Nanobody variants against a DUF960 domain protein

The target is a DUF960 domain-containing protein from Sporomusaceae. The site combines a lysine-rich helix with a neighboring strand that offers backbone hydrogen bonds and aromatic side chains.

Target sequence: MFTSKWYATRGIATEVGLDIQLTLWSMIDKRKKIGIEVDYLQVFELSINSKDGISVQKVIHRQECPPAIATYFLPIIETPIEMTIWAMDSEEYCMMLLPEEY

Starting nanobody (VHH) sequence: QLQLVESGGGLVQAGGSLRLSCTASGFTYVMGWFRQGPGKEREFVASISSDGGYTNYADSVKGRFTISRDNAKNTLYLQMNSLKSEDTAVYYCAAADGLFGYLPQEPDLWDYWGKGTRVTVSS

Predicted starting complex, target first:
Amino acid sequence: MFTSKWYATRGIATEVGLDIQLTLWSMIDKRKKIGIEVDYLQVFELSINSKDGISVQKVIHRQECPPAIATYFLPIIETPIEMTIWAMDSEEYCMMLLPEEY
Amino acid sequence: QLQLVESGGGLVQAGGSLRLSCTASGFTYVMGWFRQGPGKEREFVASISSDGGYTNYADSVKGRFTISRDNAKNTLYLQMNSLKSEDTAVYYCAAADGLFGYLPQEPDLWDYWGKGTRVTVSS
């Protein structure tokens, strides 16, 4: 799973910087590398975490089957955002999209 | 291969302080401290970015513990103040491999581990 060429929808391309997109993809690869079976749907919950007047991108990376959750802080991201992002495997391609674009 | 060696553990009374150190054989990655209490799973304590500019703490240790690093000496520190009996654990130094600089909280996402140093807080 998540071995085919990946694409992004117009909504992702418009609202999500490439730095965030590449980082989310790398989280799926890390999950595979540590031996967790990846589900066809990967869910990313992006939020802004404020600490000492500094805003940092937080990402919660979830999947349902098998259940898995990972929490990341991304201080390198200059402009943090709040949204939910999906990545879906359709065998011949992978797509990063907003839930409303499904 | 990165080697991580912890020191500074020991027995201390509740309310006391300890400072843990971790020396690395070479280092450019994010670093962190984890702990494992008796009969418990290994849990996140604190993490620090490669340049030291961003730190993160578990809620249970915020305000009491301070993570820091000295990159010239390849050394990571954990200053532990106001220690409680609940802080009794083996403390592990960890490093995350990669170019992205992100700070994960789950132990499975950390690539290099020390052997641990025991901290016992008596009541």
């Amino acid at each position: 799973m998540f071995t085919s060429k990946w694409y992004a929808t117009r909504g992702i391309a418009t609202e999500v910087g490439l730095d965030i997109q590449l980082t989310l993809w790398s989280m799926i690869d890390k999950r595979k590398k540590i031996g967790i079976e990846v589900d066809y749907l990967q869910v990313f919950e992006l939020s802004i975490n404020s600490k000492d007047g500094i805003s940092v991108q937080k990402v919660i990376h979830r999947q349902e089957c098998p259940p898995a959750i990972a929490t990341y802080f991304l201080p390198i991201i200059e402009t943090p955002i709040e949204m939910t992002i999906w990545a879906m495997d359709s065998e011949e391609y992978c797509m990063m999209l907003l839930p409303e674009e499904y | 291969q990165l080697q991580l060696v912890e020191s500074g553990g020991g027995l201390v009374q509740a309310g006391g302080s300890l400072r843990l150190s971790c020396t690395a054989s070479g280092f450019t990655y994010v670093m962190g401290w984890f702990r494992q209490g008796p009969g418990k799973e290994r849990e996140f304590v604190a993490s620090i970015s490669s340049d030291g500019g961003y730190t993160n703490y578990a809620d249970s240790v915020k305000g009491r513990f301070t993570i820091s690093r000295d990159n010239a000496k390849n050394t990571l520190y954990l200053q532990m103040n106001s220690l409680k009996s609940e802080d009794t654990a083996v403390y592990y130094c960890a490093a995350a491999d990669g170019l992205f600089g992100y700070l994960p909280q789950e132990p499975d996402l950390w690539d290099y581990w020390g052997k641990g140093t025991r901290v016992t807080v008596s009541s």

All structures are predicted, and each outcome comes from comparing computed interfaces, not from measurement. Numbering runs sequentially along each chain, without an antibody scheme, and residues belong to the nanobody unless marked as the target's. Each mutant is built on and compared with the working design, the best sequence so far.

1. The mutant has tryptophan in place of Phe100, which rests against target Ser26, and threonine in place of Glu106, which touches target Ala70 and hydrogen-bonds to the target's Thr71 backbone. Predicted affinity decreases, and both swaps are dropped. The nanobody cannot be placed reliably, so contacts offer no explanation.

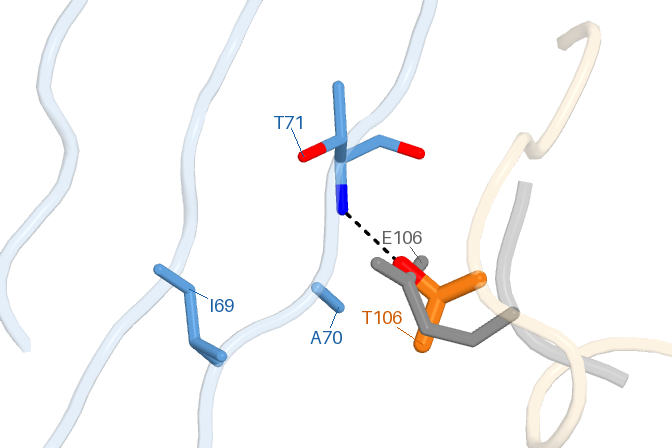
Threonine (orange) in place of Glu106 (gray), with target Ile69, Ala70 and Thr71 (blue). The close-ups each come from a single predicted structure, whose polar contacts are dashed; the text goes by what most predictions agree on, which may be fewer bonds.

2. Isoleucine goes in place of Tyr54, which contacts target Val56, Phe73 and Pro75, and phenylalanine in place of Gly101, which grazes target Pro75. The calculation strongly disfavors the pair, and the working design stays. The binding geometry is uncertain; losing the tyrosine ring or crowding the loop at the glycine could be responsible.

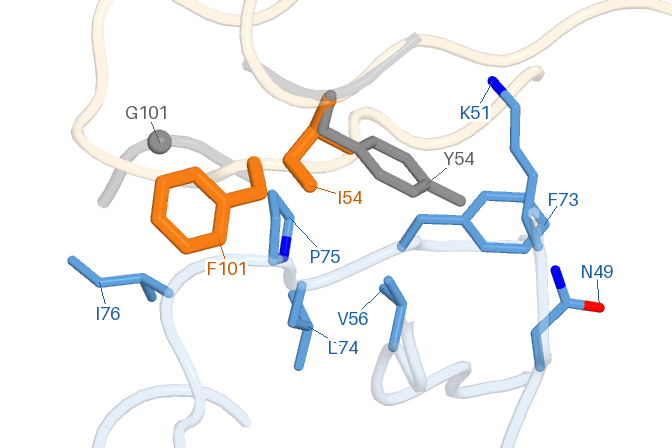
Isoleucine in place of Tyr54 and phenylalanine in place of Gly101, overlaid on the earlier pose near target Val56, Phe73 and Pro75.

3. This mutant carries aspartate in place of Ala96, which has no steady partner, and tyrosine in place of Gln105, which pairs backbones with target Thr71 and touches target Phe73. The modelled interaction gets stronger, and both swaps are kept. Asp96 forms a salt bridge with target Lys30, while Tyr105 retains the backbone bond and lies against target Thr71. Phe100 now reaches target Leu22, and new hydrogen bonds link Glu106 to target Thr71 and the Leu109 backbone to target Lys30. Charge pairing plausibly helps, though neither swap is tested alone.

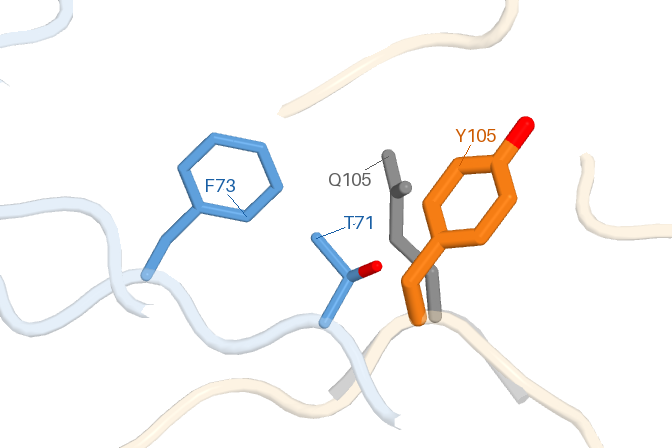
Tyrosine in place of Gln105, with target Thr71 and Phe73.

4. The swaps are phenylalanine in place of Leu103 and serine in place of Glu106. The leucine pairs backbones with target Phe73 and touches target Pro75; the glutamate engages target Ala70 and Thr71. Predicted affinity decreases sharply, and neither is retained. No dependable structure emerges, but both swaps could disturb the hold on the strand.

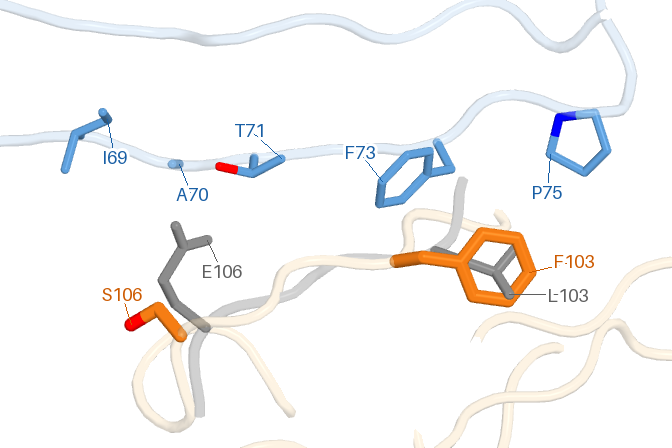
Phenylalanine in place of Leu103 and serine in place of Glu106, overlaid on the earlier pose near target Ala70, Thr71, Phe73 and Pro75.

5. Leucine goes in place of Tyr102, which lies against target Tyr72 and Leu74. The swap is favored by the calculation and joins the working design. Leu102 keeps those neighbors and adds the target's helix residues Thr23 and Met27, suggesting that a branched aliphatic side chain fits better between helix and strand. Leu103 shifts its packing from target Pro75 to target Phe73, which Tyr105 also meets. Target Lys30 loses its packing with Leu109 and its salt bridge with Asp111.

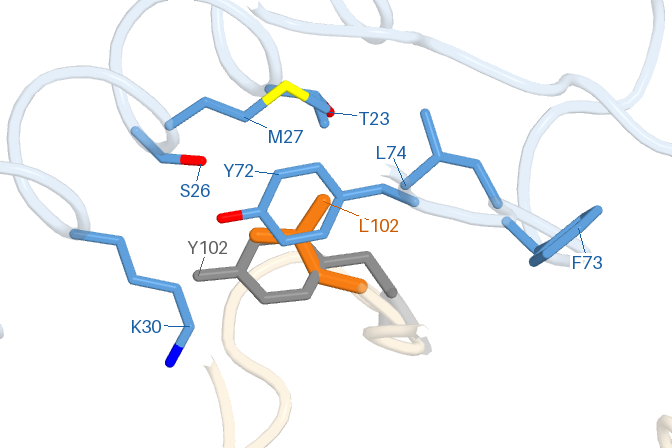
Leucine in place of Tyr102, with target Thr23, Met27, Tyr72 and Leu74.

6. The mutant combines valine in place of Phe100, which contacts target Ser26, with phenylalanine in place of Gly101, which skims target Phe73 through Ile76. The modelled interaction gets much weaker, and the pair is dropped. Its placement is unreliable. As in mutant 2, position 101 may lack room for a ring, although a second swap again clouds the reading.

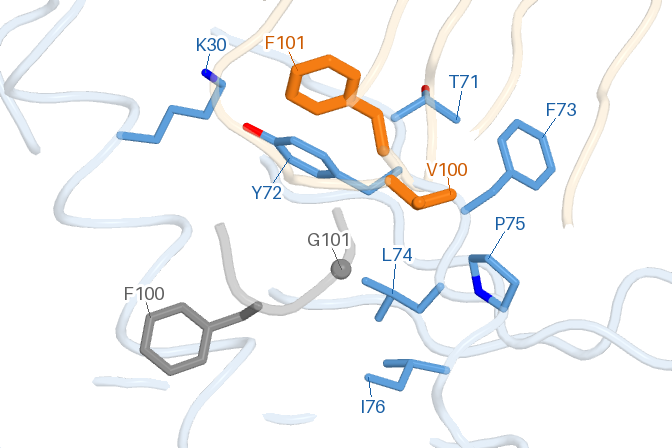
Valine in place of Phe100 and phenylalanine in place of Gly101, overlaid on the earlier pose near target Lys30 and Thr71 through Ile76.

7. Proline goes in place of Leu99, which makes no lasting contact, and isoleucine in place of Asp108, which brushes target Ile34. Predicted affinity increases, making this the working design. Ile108 settles against target Ile34, while Pro99 only grazes target Ser26. Leu103 regains target Pro75 and Asp111 its salt bridge, as Tyr105 leaves target Phe73. A better hydrophobic match, a stiffer loop or both may contribute.

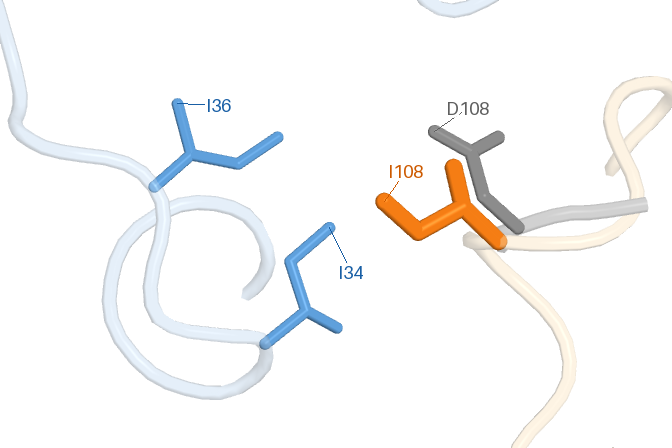
Isoleucine in place of Asp108, with target Ile34 and Ile36.

8. The swap is proline in place of Leu109, which touches target Ala70 and Tyr72 and hydrogen-bonds through its backbone to target Lys30. It is strongly disfavored by the calculation and set aside. With no trustworthy pose, backbone distortion and lost leucine packing remain only possible causes.

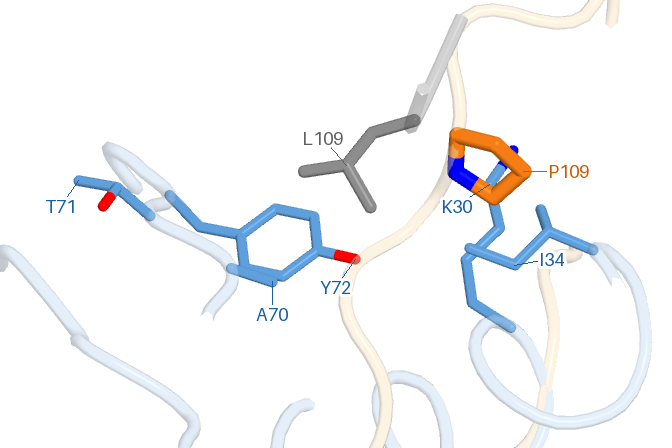
Proline in place of Leu109, overlaid on the earlier pose near target Lys30, Ala70 and Tyr72.

9. This mutant has valine in place of Ile108, the partner of target Ile34, and threonine in place of Leu109, which meets target Lys30, Ala70 and Tyr72. The modelled interaction gets weaker, so the working design stands. Val108 scarcely reaches target Ile34, and Thr109 retains target Lys30 and Tyr72 but loses target Ala70. The smaller side chains probably cover this patch less fully.

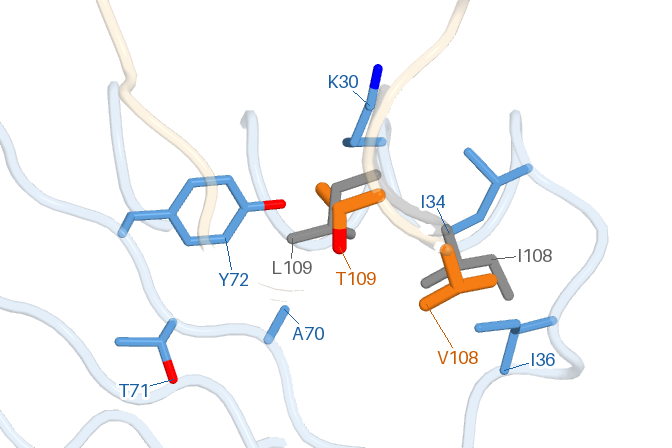
Valine in place of Ile108 and threonine in place of Leu109, with target Lys30, Ile34, Ala70 and Tyr72.

10. Methionine goes in place of Asn56, which leans on target Phe73. Predicted affinity is essentially unchanged, and asparagine stays. Met56 touches the same ring, so extra hydrophobicity seems to add little here.

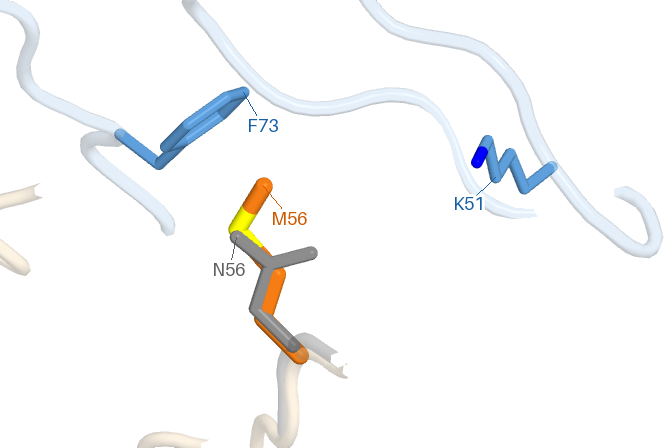
Methionine in place of Asn56, with target Lys51 and Phe73.

11. The mutant has tryptophan in place of Leu103, the backbone partner of target Phe73 and neighbor of target Pro75. The calculation heavily disfavors it, and leucine remains. Trp103 keeps those contacts and also lies against target Phe73, but Thr55 loses its backbone hydrogen bond to target Lys51. The bulky ring may displace the neighboring loop, though contacts hardly explain so large an effect.

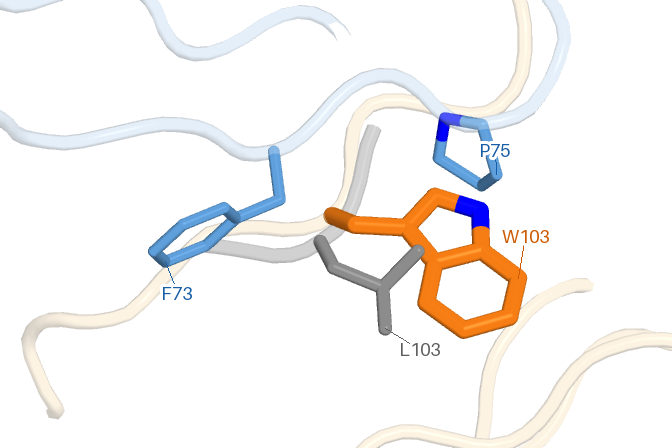
Tryptophan in place of Leu103, with target Phe73 and Pro75.

12. Glutamate goes in place of Tyr105, which lies along target Thr71, and proline in place of Ile108, which contacts target Ile34. Predicted affinity decreases steeply, and both are dropped. Glu105 keeps the backbone bond but moves its packing to target Phe73, and Pro108 hardly meets target Ile34. Among other shifts, Glu106 loses a hydrogen bond to target Thr71, Leu109 leaves target Ala70 and Asp111 loses its salt bridge. Either swap could be unsettling the loop.

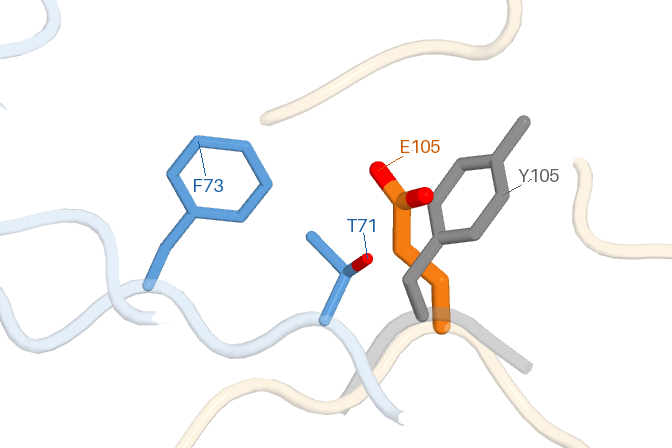
Glutamate in place of Tyr105, with target Thr71 and Phe73.

13. The swap is glycine in place of Tyr29, which has no consistent contact with the target. The modelled interaction gets stronger, and the swap is carried forward. Gly29 has no steady partner either, so contacts do not explain the gain; an indirect effect on loop shape is possible.

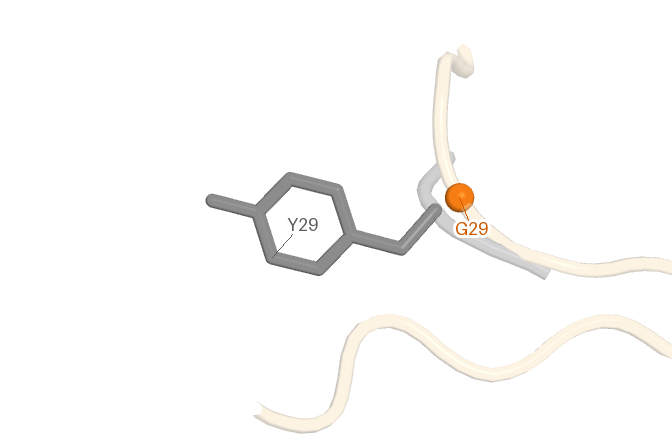
Glycine in place of Tyr29, with no target residue near enough to draw.

14. This mutant pairs phenylalanine in place of Leu103, which meets target Phe73 and Pro75, with aspartate in place of Glu106, which meets target Ala70 and Thr71. It is strongly disfavored by the calculation and discarded. Phe103 preserves the backbone pairing, but Asp106 holds target Thr71 only by that residue's backbone. Phe100 also leaves the target's helix for target Ile76. Extra bulk at 103 would fit mutant 11, and shorter reach at 106 may contribute.

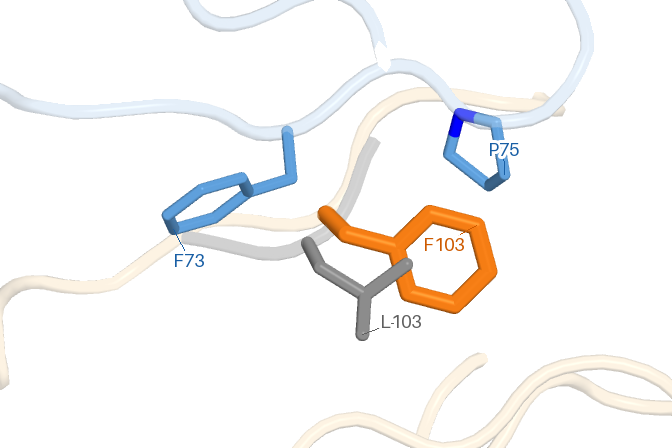
Phenylalanine in place of Leu103, with target Phe73 and Pro75.

15. Histidine goes in place of Pro104, which sits against target Tyr72. The modelled interaction becomes far weaker, so proline stays. His104 still touches that tyrosine, but Tyr105 loses its backbone bond with target Thr71, and Leu102 withdraws from target Thr23 and Met27. Proline probably holds the loop in a shape that serves both neighbors.

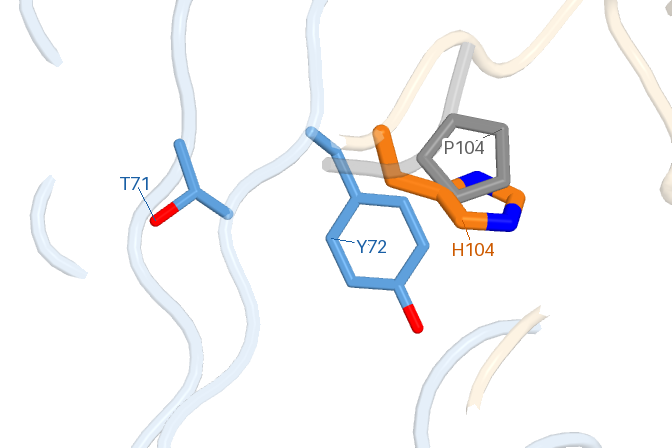
Histidine in place of Pro104, with target Thr71 and Tyr72.

16. The mutant has glutamate in place of Asp111, which by now forms salt bridges with target Lys30 and Lys33. Predicted affinity holds about level, and aspartate is retained. Glu111 pairs only with target Lys33, suggesting some latitude in where this charge sits.

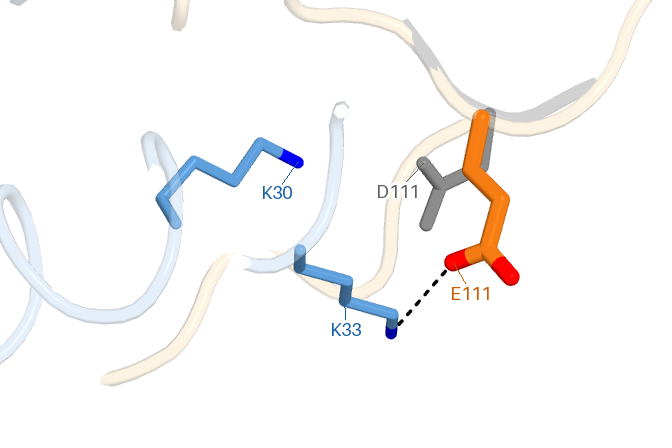
Glutamate in place of Asp111, with target Lys30 and Lys33.

The best design overall is mutant 13, which carries Gly29, Asp96, Pro99, Leu102, Tyr105 and Ile108. Its interface is confidently predicted, and its modelled interaction is far stronger than the starting nanobody's.

Final sequence: QLQLVESGGGLVQAGGSLRLSCTASGFTGVMGWFRQGPGKEREFVASISSDGGYTNYADSVKGRFTISRDNAKNTLYLQMNSLKSEDTAVYYCAADDGPFGLLPYEPILWDYWGKGTRVTVSS

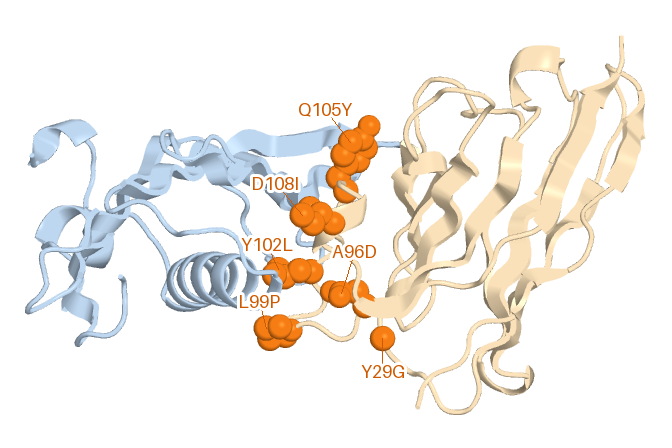
The final complex, with the target pale blue, the nanobody pale orange and side chains that differ from the start as orange spheres.

The predictions favor a binder loop that follows the target's strand while reaching its helix. Positions 103 and 105 pair backbones with target Phe73 and Thr71, with proline preferred between them. Aliphatic side chains suit the hydrophobic patches: leucine at 102 between helix and strand, leucine at 103 by target Pro75, isoleucine at 108 by target Ile34, and leucine at 109 by target Ala70 and Tyr72. Acids at 96 and 111 complement target Lys30 and Lys33. Aromatics at 54, 100 and 105 and glutamate at 106 complete the favored interface, although these, like 96 and 108, are judged only through paired swaps.

The calculation disfavors tryptophan at 103, histidine at 104 and proline at 109. Paired swaps also argue, less firmly, against phenylalanine at 101 or 103 and shorter side chains at 106, 108 and 109.